Mutating a nanobody against a glutaredoxin domain protein

The target, a glutaredoxin domain-containing protein from an Actinomycetota bacterium: MSDVTVYSTRLCPYCFQARRLLRRHGVEWEEHRLSRRSRERLAELSQGGRTFPQVLIDGRSVGGFAELRGLDRDGTLRQMLGRA

The starting nanobody: EVQLVESGGGLVQPGGSLRLSCAASGFTISSNLLSWVRQAPGKGLEWVSYISLSSSVINYADSVKGRFTISRDNSKNTLYLQMNSLRAEDTASYYCARDGLGRGRNAVWGQGTLVTVSS

A model of the two together, with the target as the first chain:
């Protein structure tokens, strides 16, 4: 099972969309909510991400929702999650 | 037979540059997730960069962002890693991998190429 982590914040539409996308793949994830003011901490935890959400899979930074969606669209996300 | 072969490693001074190549045979790189992974002497594996199937998503570990660039040339079936502003901490064996950090059954790894950054 791949190890998925999501860093999220309150009132975050892209966080909602990221959760929906991950649920569609049937994966569980570990989620950590941070303050929007915690940009430096977010960057440290997400290997450079400064916007919410930030997603990591098996220690690799995926990036935010745009990146997650791009990986989903071209089939890469399934390979990352071991679904292929 | 499926193979990945890395080349381009060597000794370089801090601040220097190297370009690593990873030649694939037995499969086409254009339909595969490709990664660079490194292992410093006596340390575990560290993910460096990946490029998605369509090249629409590229990402890097924070430790190399702004200094390393992953790319591929589908006509040559070859993956590249351009490494600039090298530091002693970048000393490692560098491996290219197909599906190497996931749990996929079809993972393929090369033998590695050694990069030493030293005065």
């Amino acid at each position: 099972m791949s190890d998925v982590t999501v860093y999220s914040t309150r009132l975050c539409p892209y966080c909602f969309q990221a959760r929906r996308l991950l649920r569609r793949h049937g994966v569980e994830w570990e989620e950590h909510r941070l303050s929007r003011r915690s940009r430096e901490r977010l960057a440290e935890l997400s290997q450079g991400g400064r916007t919410f959400p930030q997603v990591l899979i098996d220690g690799r930074s995926v990036g935010g929702f745009a990146e997650l969606r791009g990986l989903d669209r071209d089939g890469t996300l399934r390979q990352m999650l071991g679904r292929a | 037979e499926v193979q990945l072969v890395e080349s381009g490693g060597g000794l370089v001074q801090p601040g220097g540059s190297l370009r690593l190549s990873c030649a694939a045979s037995g499969f086409t790189i254009s339909s595969n997730l490709l990664s660079w992974v490194r292992q410093a002497p006596g340390k575990g594996l560290e993910w460096v960069s990946y490029i998605s199937l369509s090249s629409s998503v590229i990402n890097y570990a924070d430790s190399v962002k702004g200094r390393f660039t992953i790319s591929r040339d589908n006509s040559k079936n070859t993956l590249y890693l351009q490494m600039n502003s090298l530091r002693a901490e970048d000393t490692a064996s560098y491996y290219c991998a197909r599906d190497g950090l996931g749990r996929g059954r079809n993972a393929v790894w090369g033998q590695g190429t050694l990069v030493t950054v030293s005065s």

The site on the target combined a helical surface (Glu67, Leu71, Asp74, Thr76, Gln79, Met80) with strand residues (Ile57, Arg60, Ser61, Val62) and nearby loops. The nanobody met it mainly through CDR2, with further contacts from CDR1, CDR3 and the framework. Residues are numbered sequentially along each chain, not by an antibody scheme. None of these nanobodies was made or assayed, so all structures and binding effects are computed predictions. Each round mutated the parent, meaning the best design up to that point.

Round 1. Ser52Ile/Leu53Trp gave a much poorer predicted binder. In the parent's CDR2, Ser52 hydrogen-bonded to target Asp74, while Leu53 lay against target Asp74, Gly75, Thr76 and Gln79. The variant could not be placed reliably. Losing a hydroxyl and adding bulk may both have disturbed this close fit.

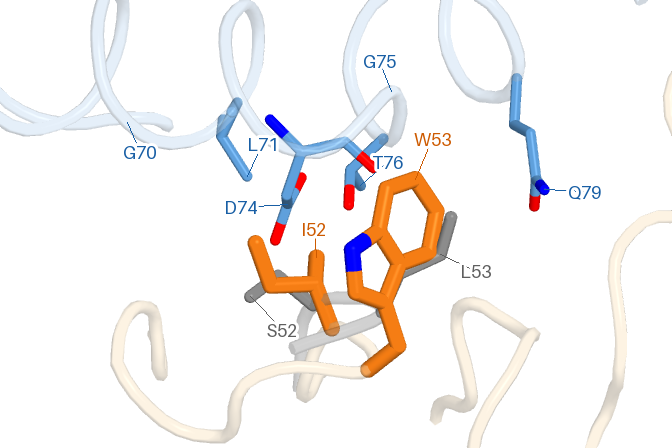
Ser52Ile/Leu53Trp laid onto the parent's pose near target Asp74, Thr76 and Gln79, with old side chains gray, new ones orange and target residues blue. Here and below, any dashes link polar atoms that lie close in one sampled model; only those that persist from model to model count as bonds in the text.

Round 2. Leu53Phe/Ser54Ala was a poorer predicted binder, and its position on the target was uncertain. The parent's Ser54 had bonded to target Asp74 through both backbone and side chain. Alanine lacks the hydroxyl that suits a carboxylate, although the larger ring at 53 could also have been responsible.

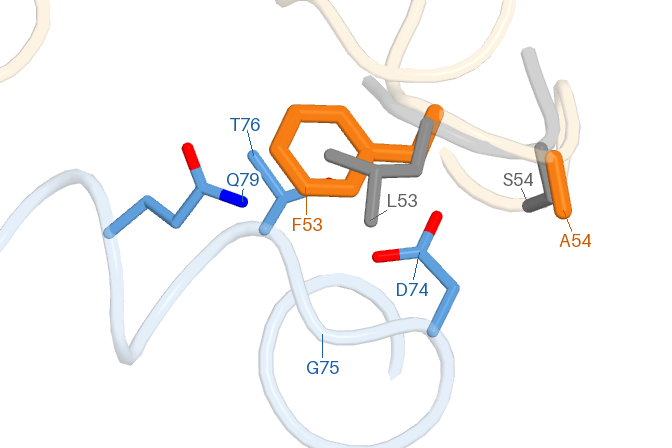
Leu53Phe/Ser54Ala beside target Asp74, Gly75, Thr76 and Gln79.

Round 3. With Leu53Ala/Asp99Glu, the nanobody became a much poorer predicted binder. No dependable binding mode emerged. Alanine offered little to replace leucine's packing against the target helix, while the lengthened CDR3 residue, Asp99, had only grazed target Gln79. Their effects could not be separated.

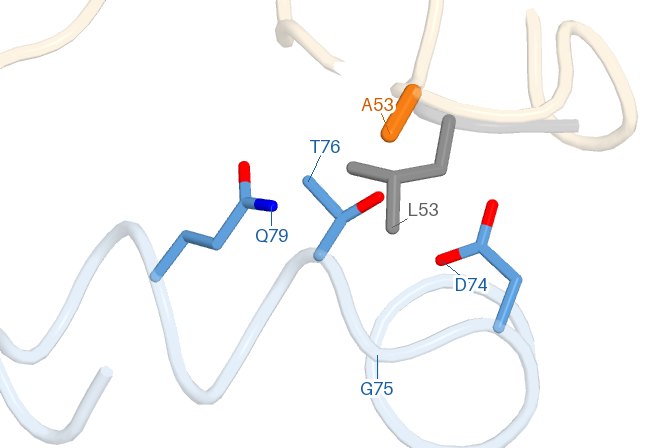
Leu53Ala beside target Asp74, Gly75, Thr76 and Gln79.

Round 4. Leu53Ser/Asn59His left predicted binding about unchanged. Ser53 kept the backbone bond to target Thr76 and traded leucine's packing for hydrogen bonds to Thr76 and Gln79. In CDR2, Asn59 had bonded to the backbone of target Ser61 and Val62; histidine bonded to Ser61 and rested along that stretch. Polar contacts apparently could substitute for packing at 53, but the starting design remained the parent.

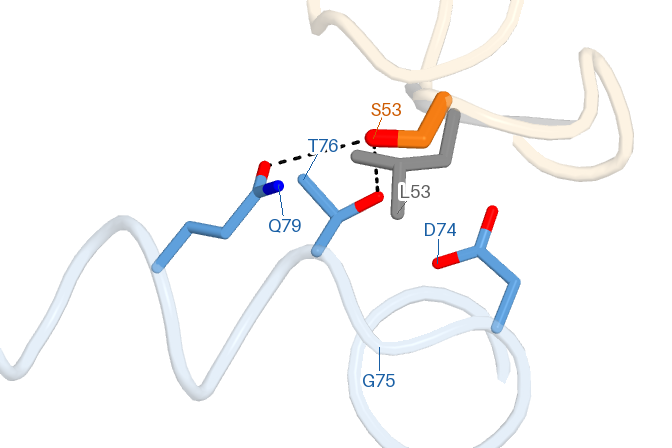
Leu53Ser beside target Asp74, Gly75, Thr76 and Gln79.

Round 5. A much poorer predicted binder came from Ser52Met/Asn59Leu. Both nonpolar replacements removed side-chain hydrogen bonding, to target Asp74 at one position and to the target strand at the other. That loss may explain why the model found no convincing fit.

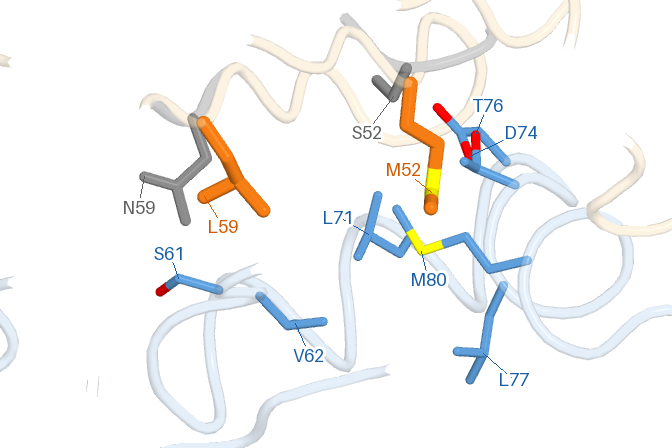
Ser52Met/Asn59Leu laid onto the parent's pose near target Ser61, Val62, Asp74 and Thr76.

Round 6. Ser54Pro/Asn59Gln was also a much poorer predicted binder, with no trustworthy placement. Proline has neither a hydroxyl nor a backbone NH to offer target Asp74, and it restricts loop shape. Glutamine kept the amide of Asn59, but its extra length may have misaligned it with the target strand.

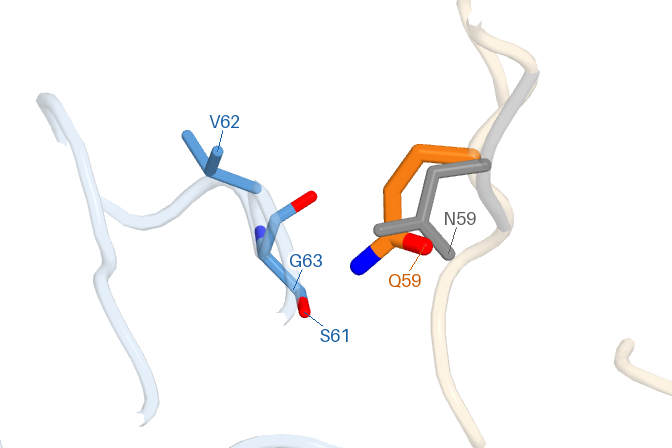
Asn59Gln beside target Ser61, Val62 and Gly63.

Round 7. Asn32Tyr/Gly102Leu produced a better predicted binder and became the parent. In CDR1, Tyr32 only brushed target Gln79, as asparagine had. In CDR3, Gly102 had lightly touched target Asp58, Arg60 and Met80, whereas leucine made no consistent contact. Elsewhere, binder Asp99 gained a salt bridge to target Arg60 and some packing was lost. The benefit may have been indirect, through loop shape.

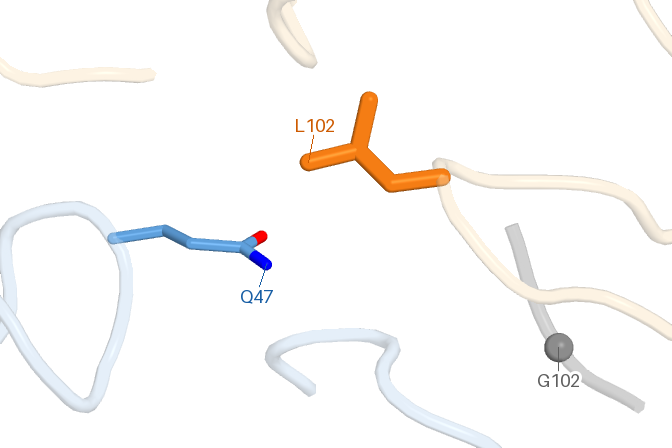
Gly102Leu with target Gln47, the old binder laid onto the new pose.

Round 8. Tyr32Phe/Ser52Thr made a much poorer predicted binder, whose pose was unresolved. Tyr32 had been marginal to the interface, whereas Ser52 sat against target Asp74 and Thr76. Threonine keeps a hydroxyl, but its added methyl may have crowded that spot. A cost from losing the tyrosine hydroxyl remained possible too.

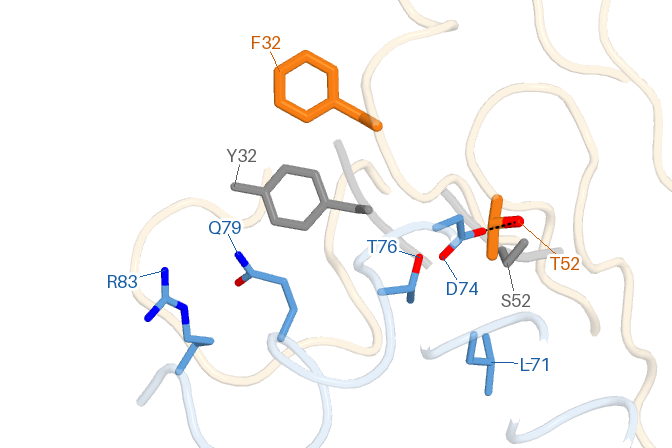
Tyr32Phe/Ser52Thr near target Leu71, Asp74, Thr76 and Gln79.

Round 9. Ser52Thr/Leu101Ile likewise yielded a much poorer predicted binder. The parent's Leu101, in CDR3, had leaned on target Arg60, but the variant's contacts could not be read with confidence. Since Ser52Thr had now fared badly with different partners, a need for a very small side chain at 52 seemed likely, though unproven.

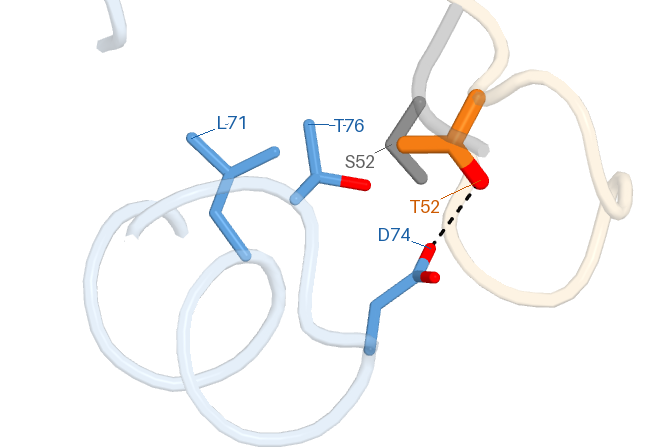
Ser52Thr beside target Leu71, Asp74 and Thr76.

Round 10. Tyr50Phe/Asn59Asp was a much poorer predicted binder and lacked a reliable pose. In this parent, CDR2 Tyr50 bonded to the backbone of target Val62 and packed against Val62 and Leu71; phenylalanine cannot make that bond. Asn59 was only in glancing contact, but aspartate there may have been repelled by nearby target Glu67.

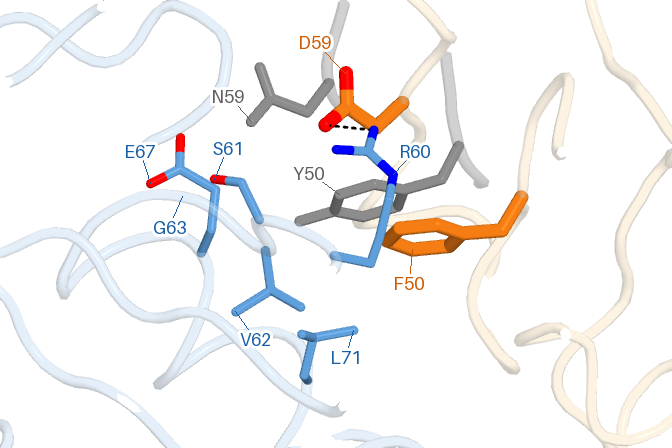
Tyr50Phe/Asn59Asp near target Ser61, Val62, Glu67 and Leu71.

Round 11. Ser55Gly/Leu101Lys gave a better predicted binder and was carried forward. CDR2 position 55 hardly met target Asp74 before or after. Lys101 gave up leucine's contact with target Arg60, hydrogen-bonded to Ser2 and lay against Leu81 and Gly82. A long chain with a polar tip plausibly suited this edge of the site, though glycine may have contributed. Binder Tyr50 also shifted back to target Ser61 and Met80.

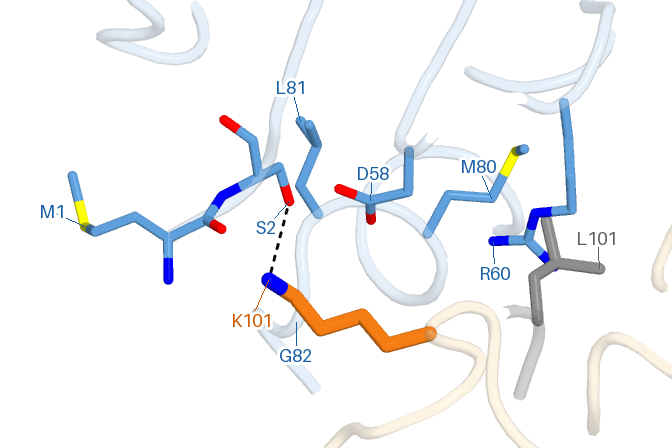
Leu101Lys near target Ser2, Arg60, Leu81 and Gly82, the old binder laid onto the new pose.

Round 12. The Tyr32Glu/Asp99Leu variant was a much poorer predicted binder. Position 32 still only skimmed target Gln79. Leu99 packed against target Arg60, which aspartate had scarcely touched, but binder Gly100 lost its backbone bond to that arginine and Lys65 its bond to target Gln47. The new packing apparently did not offset these losses or the removal of a negative charge near Arg60.

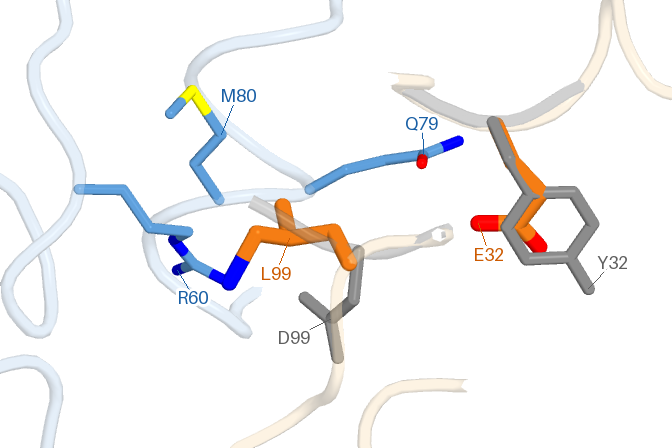
Tyr32Glu/Asp99Leu near target Arg60, Gln79 and Met80, the old binder laid onto the new pose.

Round 13. Gly100Phe/Lys101Met resulted in a poorer predicted binder. In CDR3, Phe100 packed against target Ile57, Arg60 and Met80 but lacked glycine's backbone bond to Arg60. Met101 lost lysine's contacts with target Ser2, Leu81 and Gly82. The lost interactions may have outweighed both the ring's packing and a new salt bridge from binder Arg103 to target Asp58.

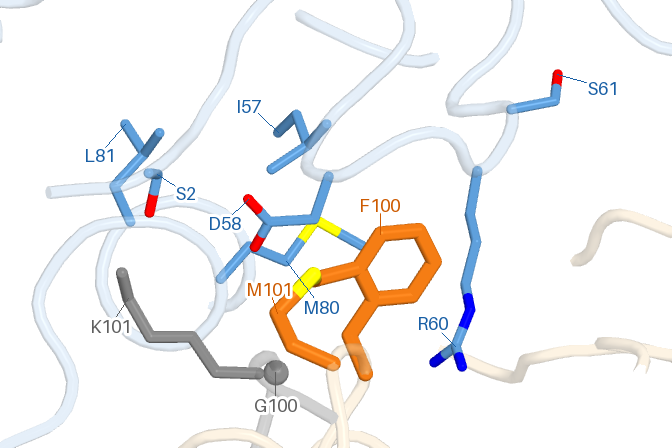
Gly100Phe/Lys101Met near target Ser2, Ile57, Arg60, Met80 and Leu81.

Round 14. Ser56His/Gly100Tyr was a better predicted binder and became the new parent. In CDR2, Ser56 had been at the fringe of target Asp74, and histidine held no lasting contact. Tyr100 kept the backbone bond to target Arg60, packed against Ile57, Asp58, Arg60 and Met80, and hydrogen-bonded to the Ile57 backbone. A ring with a polar tip seemed well matched to this partly hydrophobic patch. Its hydroxyl was not isolated, however, because the phenylalanine variant had also lost Lys101.

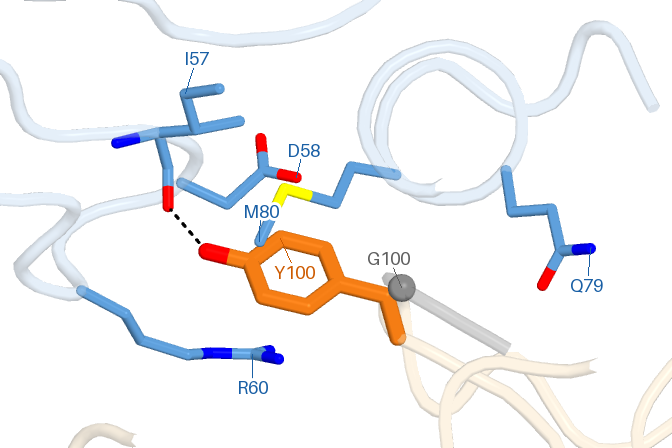
Gly100Tyr beside target Ile57, Asp58, Arg60, Gln79 and Met80.

Round 15. Ser31Gly/Leu102Tyr turned the parent into a much poorer predicted binder. CDR1 position 31 kept its backbone bond to target Gln79. Leu102, which by now rested on target Arg60, gave way to a tyrosine lying against Gln79 and Ala84. Binder Leu53 lost its packing on target Asp74 and Gly75, suggesting that the rearrangement loosened CDR2.

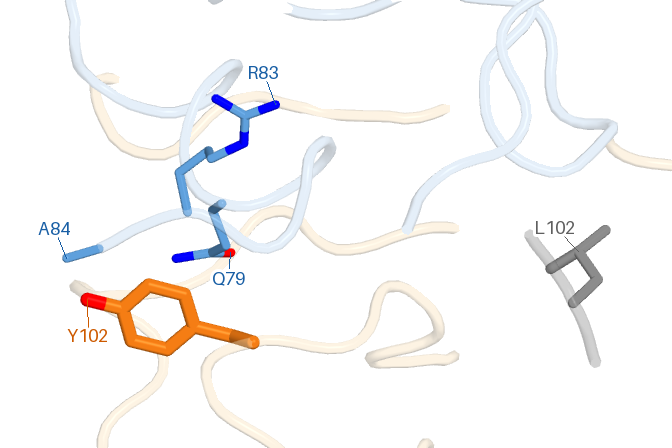
Leu102Tyr near target Gln79, Arg83 and Ala84, the old binder laid onto the new pose.

Round 16. Tyr50Leu/Tyr100Leu made a poorer predicted binder. Leu50 packed against target Arg60, replacing tyrosine's bond to the Ser61 backbone and its contact with Met80. Leu100 retained only the packing on target Met80. Leucine lacks tyrosine's reach and hydroxyl, which probably mattered at one or both positions.

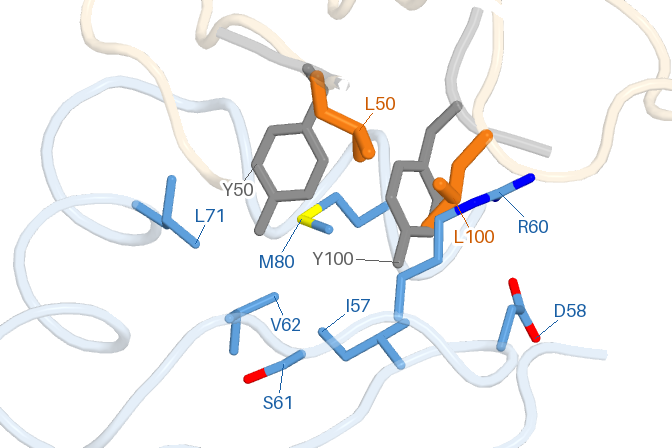
Tyr50Leu/Tyr100Leu near target Ile57, Arg60, Ser61 and Met80.

Round 17. Tyr32Phe/Leu33Ile was a much poorer predicted binder. Position 32 stayed peripheral, and Ile33 in CDR1 matched leucine's packing on target Thr76 and Met80 and its backbone bond to Gln79. The contacts did not explain the decline.

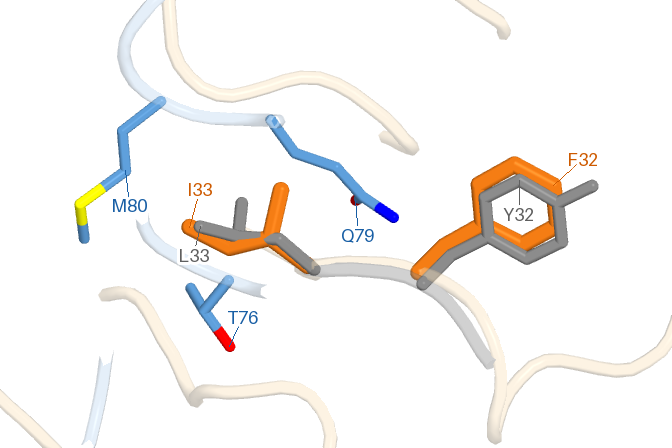
Tyr32Phe/Leu33Ile beside target Thr76, Gln79 and Met80.

Round 18. Tyr32Asp/Ser54Arg gave a much poorer predicted binder. Asp32, like tyrosine, barely reached target Gln79. Arg54 kept the backbone bond and packing with target Asp74, but lost serine's side-chain bond and formed no salt bridge despite its opposite charge. Binder Leu53 also lost its packing on Asp74. Arginine may have been too long for this spot, though the change at 32 could share responsibility.

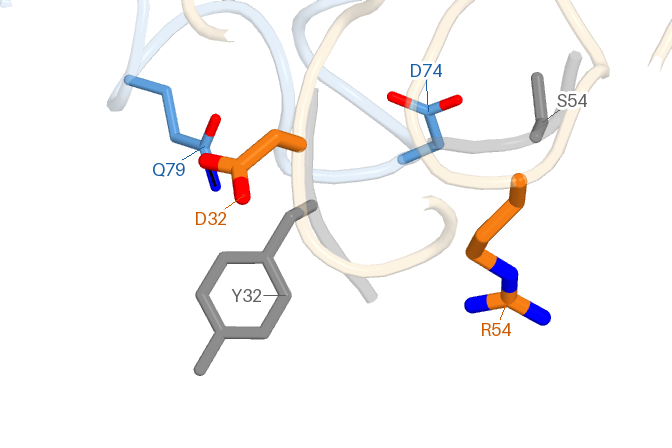
Tyr32Asp/Ser54Arg beside target Asp74 and Gln79.

The best design overall came from round 14 and carried Asn32Tyr/Ser55Gly/Ser56His/Gly100Tyr/Leu101Lys/Gly102Leu. It was a far better predicted binder than the start, although its interface was modelled with only moderate confidence.

The final sequence: EVQLVESGGGLVQPGGSLRLSCAASGFTISSYLLSWVRQAPGKGLEWVSYISLSGHVINYADSVKGRFTISRDNSKNTLYLQMNSLRAEDTASYYCARDYKLRGRNAVWGQGTLVTVSS

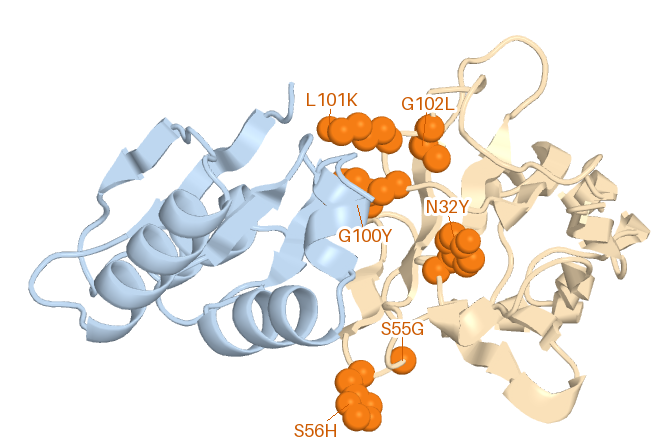
The whole final complex, with the target pale blue, the binder pale orange and side chains that differ from the start as orange spheres.

Because mutations came in pairs, the preferences at single positions remained inferences. At the target helix, the predictions favored small hydroxyl side chains, binder Ser52 and Ser54, around Asp74. Leucine at 33 covered target Thr76 and Met80, and leucine at 53 lay along Asp74 to Gln79, with serine a possible alternative there. Along the target strand, they favored hydrogen-bonding side chains: Tyr50 and Asn59, or perhaps His59.

In CDR3, the predictions favored Tyr100, which joined packing on target Ile57, Arg60 and Met80 with hydrogen bonds to the target. They also favored Lys101, which in the final model reached target Ser2 and formed a salt bridge with Asp58, and Leu102 against Arg60. Tyr32 appeared worth keeping despite its slight contact, since every variant replacing it was a much poorer predicted binder. The changes to avoid, by these predictions, were extra bulk at 52, removal of the hydroxyl at 50, 54 or 100, and new packing gained at the expense of existing hydrogen bonds.